Antibody mutations against a bacterial MoaD/ThiS family protein

The target is a MoaD/ThiS family protein from bacteria: MNDTVDQTVEVKVELFGRARIAADRREVTVVVPNRAGARDVAAALLESCPELEGLAVLEDGSGLLESYTLNLNGTTFIGESPVPIEPGDTLLLFSSQAGG

The starting antibody Fv, with its heavy chain (HC) and light chain (LC) each numbered sequentially: VH: QVQLQQSDAELVKPGASVKISCKASGYDFTDYDMHWAKQKPEQGLEWIGYIDPPSGDTKYNEKFKGKATLTADKSSSTAYMQLNSLTSEDSAVYFCKRNYKRHWGQGTTLTVSS VL: DIQMTQSPASLSVSVGETVTITCRASENIHDGLAWYQQKQGKSPQLLVYAADLRADGVPSRFSGSGSGTQYSLKINSLQSEDFGSYYCQHFEGIPLTFGGGTRLEIK

Co-folded model of the target and the binder:
């Protein structure tokens, strides 16, 4: 077969703390690959919500600030390795406090 | 220009109910949650809850469950808060607020007096 | 529920002085905090959001700081128009609790 069609999915990212206020939203909808890692989500967040630049997302959109983590549906950490993202999934963007 | 216009002051008897309105203009009403807060004279602010206008989903401070009911009418861009079984403890100024930043309504004074 | 302890409850100061108002959260709120000023008979007005970001049009003499559970609003070189009440509010999770307020009176 010739070409492979890339697929994307709309997914909600729930925001907490500083990110929630800066975005002025408790959640944002982003478009990510249907297999996405933290870098894919960071890029999509910056595109959908520029207010997060330098607060949760690196200024160049290449990833999250080191103090932020992503969780899928409250159960699974999302790191650099892509995981399946399905319609109806929710991503959670948390900040962690230093010292742990 | 974002504006949140609340209904006029109310003077009501104990045991009655009241419905306070908050009409939004200058933005897409369905893009933001509407929050409500209570402030008794010379006292602090209490967060009551919010409503998500497109879905009608609500979240409440447990203290106000059963006291307050939040609704929204998308066609008129208006959020409502109904307060039931009024007592003198419900006398306060009530504010609506869009999400988390700067946009507050002007306040609605409720006086519950026999 | 996350409790917000704000201090002092009231303060009487002269024009030109520097004041600091504090809010302590009962658990980490991850800089999800705003500061408001409220003049008598008016709605609260945003001063600082996300703990340390000054809202547009707010004078630079207002600054927010802190992290974790400990947050402060500082007013340098107090002006006569700064009197009123001040509140913090967190947005980490419901209920979105306010601090108890600080009444700032100008001598």
């Amino acid at each position: 077969m010739n070409d492979t069609v890339d697929q994307t999915v709309e997914v909600k990212v729930e925001l907490f703390g500083r990110a929630r206020i800066a975005a002025d939203r408790r959640e944002v909808t982003v478009v990510v690959p249907n297999r996405a890692g933290a870098r894919d989500v960071a890029a999509a967040l910056l595109e959908s919500c520029p207010e997060l630049e330098g607060l949760a997302v690196l200024e160049d959109g290449s990833g999250l600030l080191e103090s932020y983590t992503l969780n899928l549906n409250g159960t699974t950490f999302i790191g650099e390795s892509p995981v399946p993202i399905e319609p109806g999934d929710t991503l959670l963007l948390f900040s962690s406090q230093a010292g742990g | 220009q974002v504006q949140l216009q609340q209904s006029d002051a109310e003077l009501v008897k104990p045991g009655a109910s009241v419905k306070i309105s908050c009409k939004a203009s200058g933005y897409d009403f369905t893009d933001y949650d509407m929050h409500w807060a209570k402030q008794k004279p010379e006292q602090g602010l209490e967060w009551i809850g919010y409503i998500d206008p497109p879905s009608g989903d609500t979240k409440y401070n447990e203290k106000f469950k059963g006291k307050a009911t939040l609704t929204a009418d998308k066609s008129s861009s208006t959020a409502y808060m109904q307060l039931n079984s009024l007592t003198s403890e419900d006398s306060a100024v009530y504010f609506c607020k869009r999400n988390y930043k700067r946009h507050w309504g002007q306040g609605t004074t409720l006086t519950v007096s026999s | 529920d996350i409790q917000m302890t704000q201090s002092p409850a009231s303060l009487s100061v002269s024009v030109g002085e520097t004041v600091t108002i504090t809010c302590r959260a009962s658990e980490n709120i991850h800089d999800g905090l705003a500061w408001y000023q409220q003049k008598q008979g008016k709605s609260p007005q945003l001063l600082v959001y996300a703990a340390d970001l000054r809202a547009d049009g707010v004078p630079s003499r207002f600054s927010g700081s802190g992290s974790g559970t400990q947050y402060s609003l500082k007013i340098n070189s107090l002006q006569s128009e700064d009197f009123g009440s001040y509140y913090c509010q967190h947005f980490e999770g419901i209920p979105l609790t306010f601090g108890g307020g600080t009444r700032l009176e100008i001598k």

All structures and binding outcomes here are computed predictions, and none has been measured experimentally.

Trial 1. Q: LC Asn28, in CDR-L1, hydrogen-bonds to target Gln97. What does LC p.Asn28Leu do to the starting design, the first parent? A: Predicted affinity is essentially unchanged, so the parent stays. Leucine cannot make the hydrogen bond and only grazes target Gln97 and Gly100, which suggests that this bond to the target's tail contributes little.

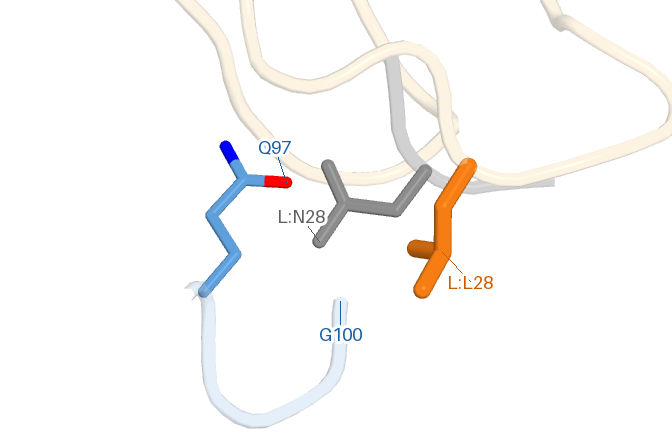
LC p.Asn28Leu with target Gln97 and Gly100; close-ups show the old side chain in gray, the new one in orange and target residues in blue. In every panel, a dashed line is a polar contact in that particular model; only those that persist from model to model count as bonds in the text.

Trial 2. Q: LC Leu53, in CDR-L2, rests against target Leu55. How does LC p.Leu53Phe fare? A: Predicted affinity decreases, and leucine stays. The ring still meets target Leu55, and HC Tyr32 gains a hydrogen bond to target Arg25. However, LC Ala50 trades its backbone hydrogen bond to target Arg18 for a packing contact, so the bulkier side chain may be displacing the loop.

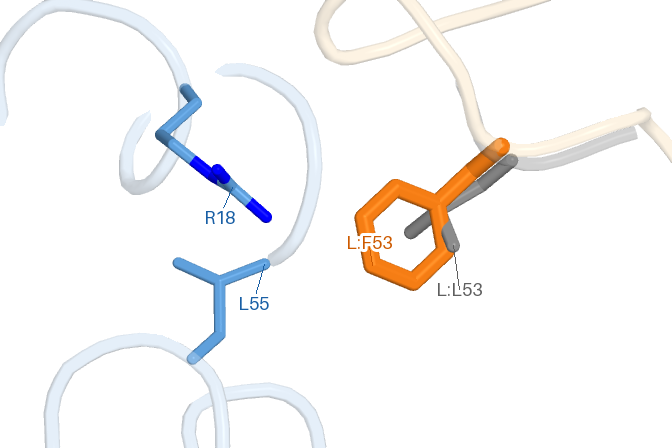
LC p.Leu53Phe with target Arg18 and Leu55.

Trial 3. Q: HC Tyr100, in CDR-H3, lies against target Arg20, Asp24, Arg25 and Arg26, and its backbone hydrogen-bonds to Asp24. What follows from HC p.Tyr100Phe? A: Predicted affinity holds steady, and the parent is retained. Phenylalanine reproduces all these contacts, so the tyrosine hydroxyl appears dispensable.

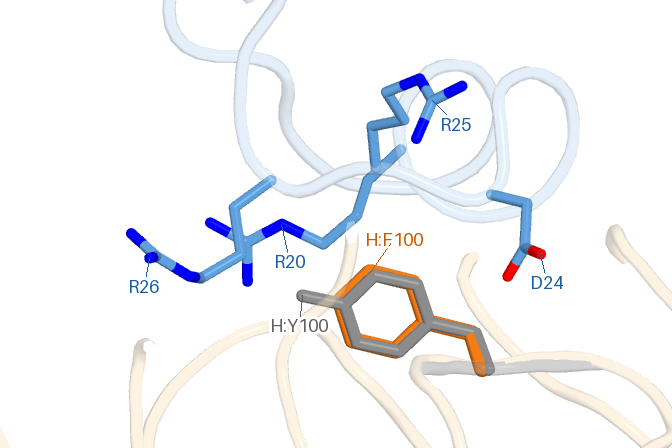
HC p.Tyr100Phe with target Arg20, Asp24, Arg25 and Arg26.

Trial 4. Q: LC His30, in CDR-L1, shares a backbone-to-backbone hydrogen bond with target Arg18. It also touches target Ser95 and hydrogen-bonds to its backbone. What is the effect of LC p.His30Gly? A: Predicted affinity decreases sharply, and the mutation is dropped. The variant cannot be placed reliably on the target. Glycine removes the side chain and adds flexibility, which may unsettle the stretch of backbone that pairs with Arg18.

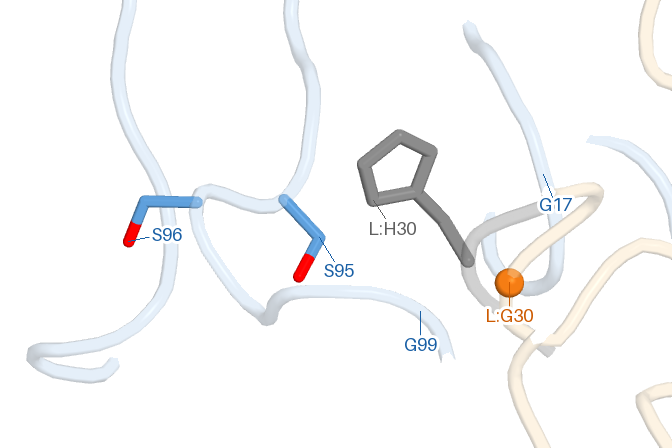
LC p.His30Gly with target Gly17, Ser95, Ser96 and Gly99.

Trial 5. Q: At LC Leu53, the CDR-L2 neighbor of target Leu55, what does LC p.Leu53Ile do? A: There is no clear change in predicted affinity, so leucine remains. Isoleucine keeps the Leu55 contact, while LC Ala50 settles against target Arg18 without giving up its hydrogen bond. Set beside phenylalanine, this suggests that the site suits an aliphatic side chain of about leucine's size.

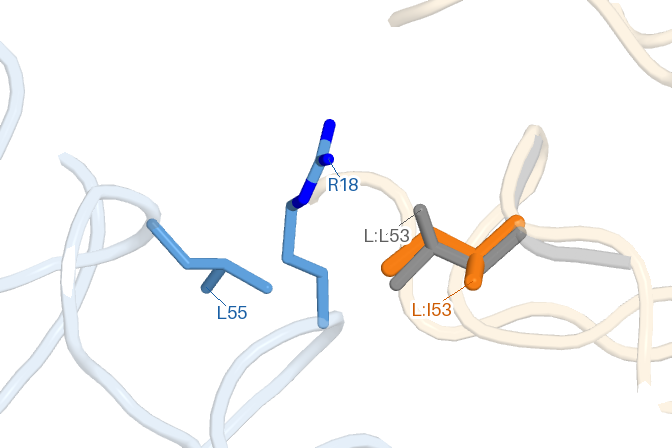
LC p.Leu53Ile with target Arg18 and Leu55.

Trial 6. Q: The ring of HC Tyr100 sits among target Arg20, Asp24, Arg25 and Arg26. What happens with HC p.Tyr100Arg? A: A large decrease in predicted affinity leaves the parent in place. No dependable binding geometry emerges. Although arginine could in principle pair with Asp24, it probably suffers from bringing positive charge among the target's arginines, as well as from losing the ring.

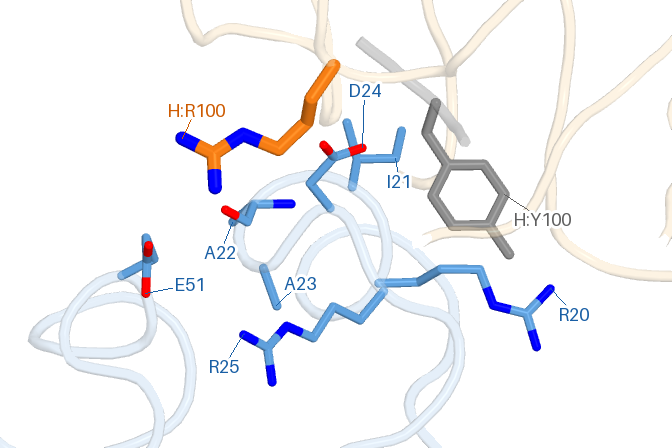
HC p.Tyr100Arg, overlaid on the parent's pose, with target Arg20, Ile21, Ala22, Ala23, Asp24, Arg25 and Glu51.

Trial 7. Q: HC Lys101, in CDR-H3, touches target Ala22 and Asp24. It hydrogen-bonds to the backbone of Ala22 and, through its own backbone, to Asp24. How does HC p.Lys101Ile compare? A: Predicted affinity increases, and this variant becomes the parent. Isoleucine gives up Ala22, keeps the Asp24 contacts and reaches target Ile21, which HC Tyr100 now touches too. Covering that hydrophobic helix residue seems to outweigh the losses, which include the salt bridge from HC Arg98 to Asp24 and the packing of HC Asp33 and HC Tyr50 against target Arg26.

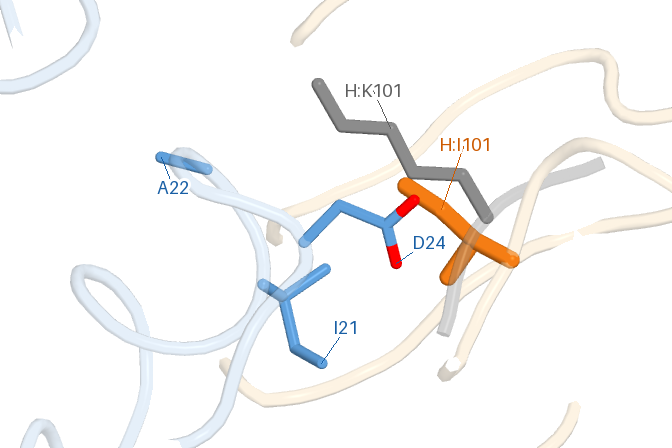
HC p.Lys101Ile with target Ile21, Ala22 and Asp24.

Trial 8. Q: LC Leu33, in CDR-L1, makes only glancing contact with target Ile21. What comes of LC p.Leu33Ile? A: Predicted affinity stays level, and the mutation is not kept. Isoleucine is just as marginal to Ile21, probably too distant for its shape to matter. Elsewhere, HC Asp33 regains its packing against target Arg26, to no evident benefit.

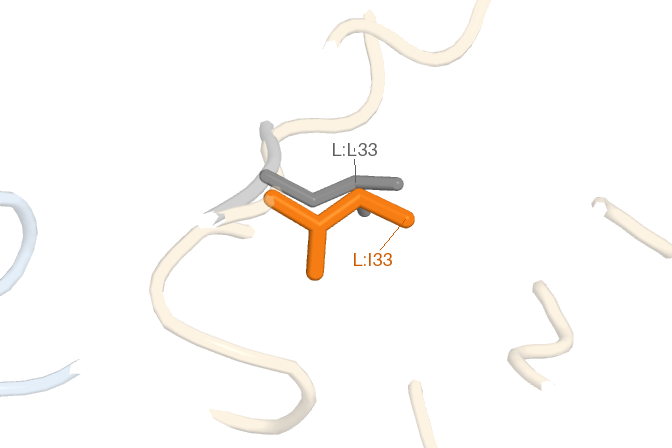
LC p.Leu33Ile, with no target residue near enough to draw.

Trial 9. Q: In the current parent, HC Tyr100 contacts target Arg20, Ile21, Asp24, Arg25 and Arg26. What does HC p.Tyr100Leu do? A: Predicted affinity decreases, so tyrosine stays. Leucine keeps the backbone hydrogen bond to Asp24 but no longer reaches Ile21 or Arg26, although HC Tyr50 picks up packing and a hydrogen bond with Arg26. Together with the phenylalanine and arginine results, this points to a need for a broad, neutral aromatic ring.

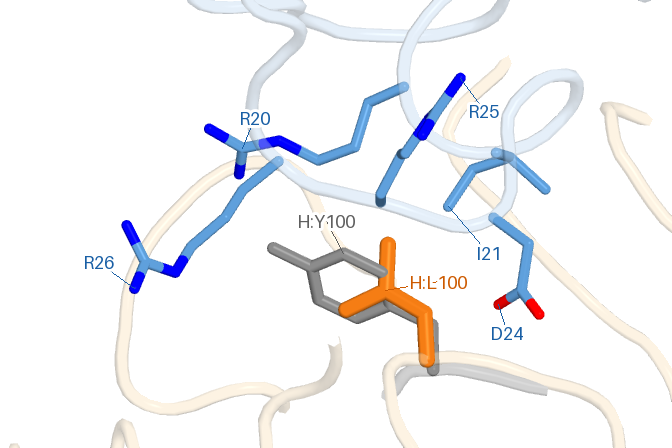
HC p.Tyr100Leu with target Arg20, Ile21, Asp24, Arg25 and Arg26.

Trial 10. Q: HC Asp33, in CDR-H1, forms a salt bridge with target Arg26. What is the result of HC p.Asp33Gln? A: The mutation brings a steep decrease in predicted affinity and is discarded. Glutamine, longer and uncharged, hardly meets Arg26. The charge pair is probably important, even with HC Asp52 available to the same arginine.

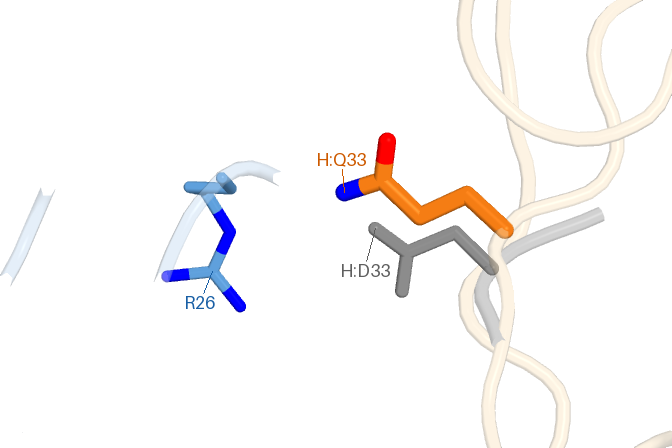
HC p.Asp33Gln with target Arg26.

Trial 11. Q: LC Leu33 lies at the fringe of target Ile21. How does LC p.Leu33Tyr fare? A: Predicted affinity is about the same, and the parent stands. Like isoleucine, tyrosine only skims Ile21, so this position seems to offer little access to the target. LC Asp31 loses its salt bridge to target Arg18 without apparent cost.

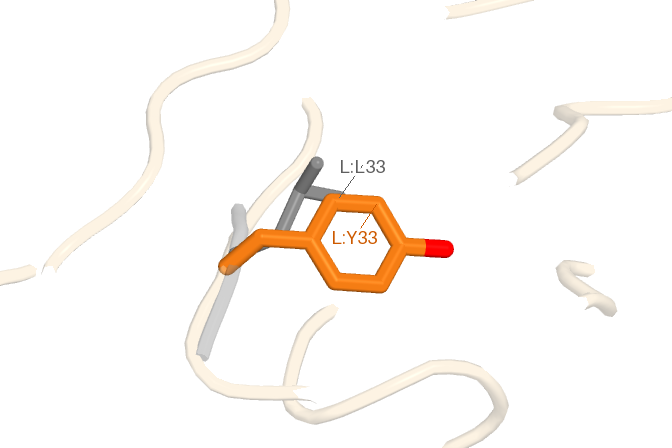
LC p.Leu33Tyr, with no target residue near enough to draw.

Trial 12. Q: HC Asn99, in CDR-H3, sits against target Asp24 and hydrogen-bonds to its backbone. What follows from HC p.Asn99Phe? A: Predicted affinity decreases greatly, and asparagine is retained. The modelled complex has no trustworthy arrangement. A phenyl ring cannot replace the amide's hydrogen bond and may be too large to fit so near the target's backbone.

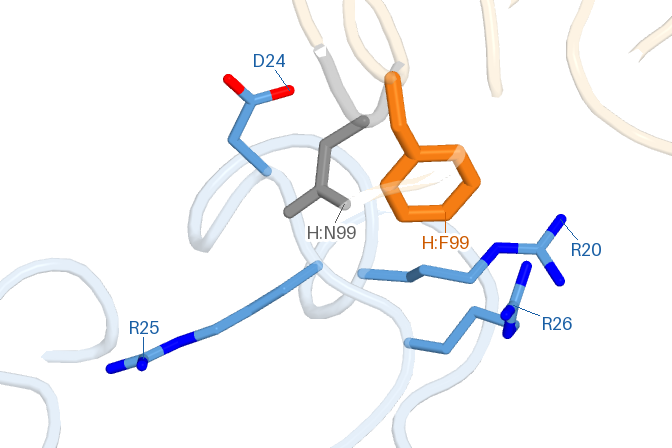
HC p.Asn99Phe with target Arg20, Asp24, Arg25 and Arg26.

Trial 13. Q: LC Phe91, in CDR-L3, leans on target Ile21 and hydrogen-bonds through its backbone to target Arg20. What is the effect of LC p.Phe91Ile? A: Predicted affinity increases, making this the new parent, with HC p.Lys101Ile carried along. Isoleucine preserves both interactions and also presses against Arg20, while HC Tyr100 loses touch with Ile21. The smaller, branched side chain may fit the target helix more snugly than the flat ring.

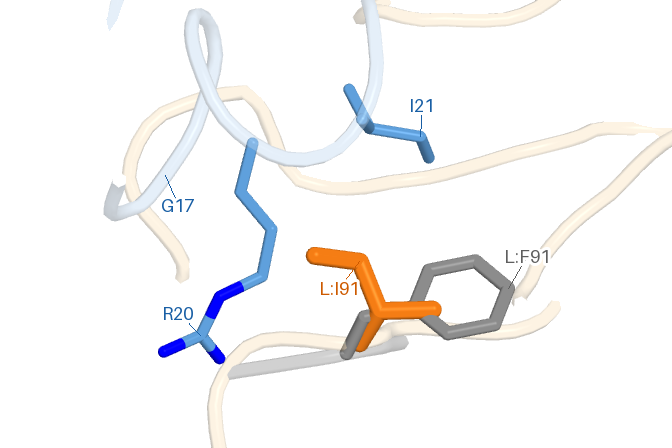
LC p.Phe91Ile with target Gly17, Arg20 and Ile21.

Trial 14. Q: LC Gly32, in CDR-L1, just brushes target Gly17, Arg18 and Ile21. What happens with LC p.Gly32Leu? A: There is a large decrease in predicted affinity, so glycine stays. Leucine does nestle against Gly17 and Ile21, and new contacts link HC Tyr32 to target Arg25 and HC Arg102 to the backbone of target Ala22. But LC His30 loses its backbone hydrogen bond with Arg18, LC Asp31 its packing against Arg18, and LC Ile91 its packing against target Arg20. The added bulk probably wedges the light chain away from the helix.

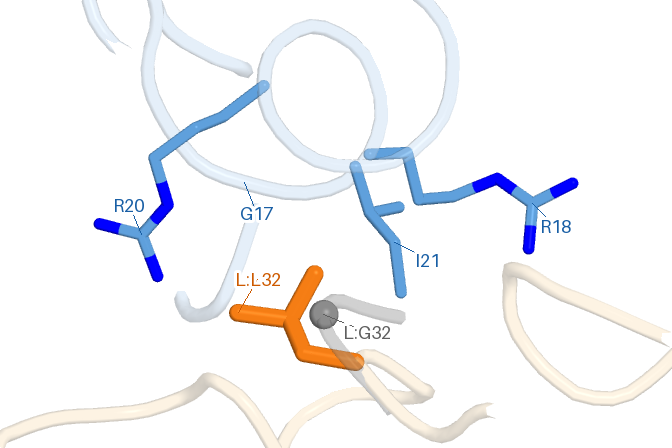
LC p.Gly32Leu with target Gly17, Arg18, Arg20 and Ile21.

Trial 15. Q: LC Ile29, in CDR-L1, has only faint contact with target Gly17. What does LC p.Ile29Asn do? A: Predicted affinity decreases markedly, and the parent is kept. The variant's position on the target is uncertain, and so slight a contact does not explain the loss. A hydrophobic residue here commonly anchors CDR-L1 in the antibody core, so a polar replacement may disturb the loop's shape.

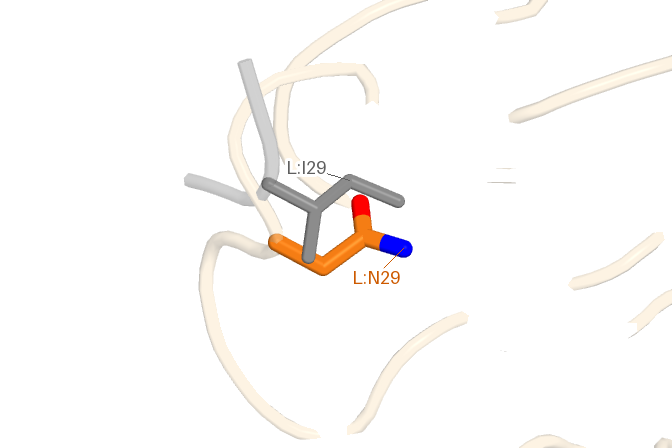
LC p.Ile29Asn, with no target residue near enough to draw.

Trial 16. Q: LC Gly93, in CDR-L3, has no consistent contact with the target. How does LC p.Gly93Asp compare? A: Predicted affinity shows no real shift, and glycine remains. Aspartate finds no stable partner either. Negative charge presumably helps against this arginine-rich surface only where it can reach an arginine.

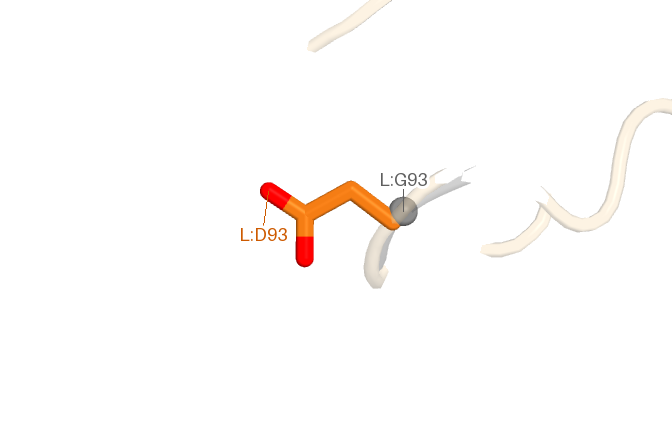
LC p.Gly93Asp, with no target residue near enough to draw.

Trial 17. Q: LC Asp31, in CDR-L1, lies along target Arg18 and forms a salt bridge with it. What comes of LC p.Asp31Met? A: The variant roughly matches the parent in predicted affinity and is not adopted. Methionine keeps the packing without the charge pair. As in trial 11, this salt bridge looks expendable, perhaps because LC Asp52 also pairs with Arg18.

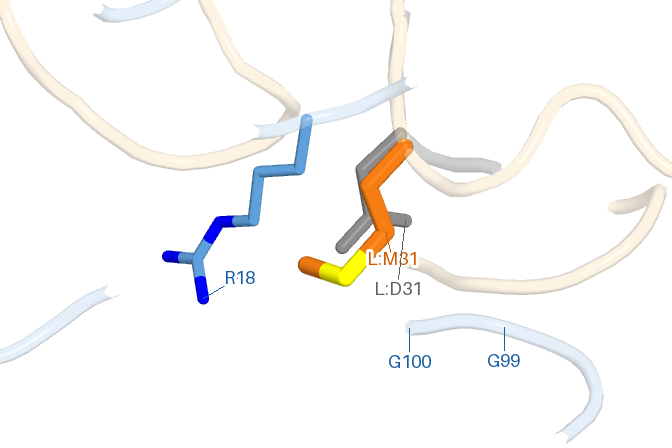
LC p.Asp31Met with target Arg18, Gly99 and Gly100.

Trial 18. Q: HC Asn99 touches target Asp24 and hydrogen-bonds to its backbone. What is the result of HC p.Asn99Lys? A: Predicted affinity decreases steeply, and the parent is unchanged. No reliable placement is found, despite the acidic residue nearby. Since both lysine and phenylalanine do badly, the site probably needs a short polar side chain that fits against the backbone.

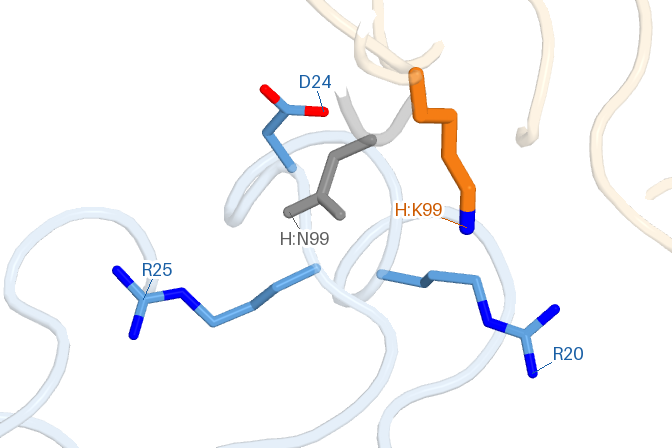
HC p.Asn99Lys, overlaid on the parent's pose, with target Arg20, Asp24 and Arg25.

The best design overall is HC p.Lys101Ile + LC p.Phe91Ile, with a large increase in predicted affinity over the start and an interface modelled with moderate confidence.

Its sequences are: VH: QVQLQQSDAELVKPGASVKISCKASGYDFTDYDMHWAKQKPEQGLEWIGYIDPPSGDTKYNEKFKGKATLTADKSSSTAYMQLNSLTSEDSAVYFCKRNYIRHWGQGTTLTVSS VL: DIQMTQSPASLSVSVGETVTITCRASENIHDGLAWYQQKQGKSPQLLVYAADLRADGVPSRFSGSGSGTQYSLKINSLQSEDFGSYYCQHIEGIPLTFGGGTRLEIK

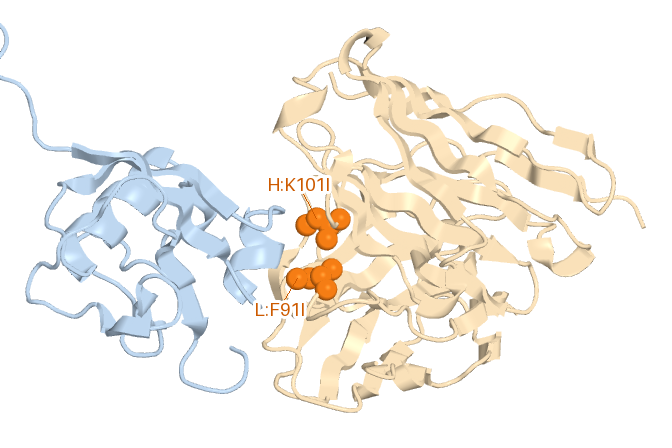
The whole final complex, with the target in pale blue, the binder in pale orange and the side chains that differ from the start as orange spheres.

What does this target want from a binder? The predictions favor a close fit along target Gly17 to Arg26, a short helix and its flanking loops. Around target Ile21, they favor branched hydrophobic side chains, with isoleucine at both HC 101 and LC 91. At target Asp24 and the arginines around it, they favor a short amide at HC 99 and a neutral aromatic ring at HC 100. Target Arg26 is best met with negative charge, supplied by HC Asp33 alongside the untested HC Asp52.

On the light chain, the predictions favor keeping Ile29, His30 and Gly32, which probably hold CDR-L1 close to target Arg18, and leucine or isoleucine at position 53 against target Leu55. LC positions 28, 31, 33 and 93 tolerate the substitutions tried but gain nothing from them.

The changes to avoid, by these predictions, are added bulk at LC 32, LC 53 or HC 99, positive charge at HC 99 or HC 100, loss of the ring at HC 100 or the acid at HC 33, and mutations likely to loosen CDR-L1.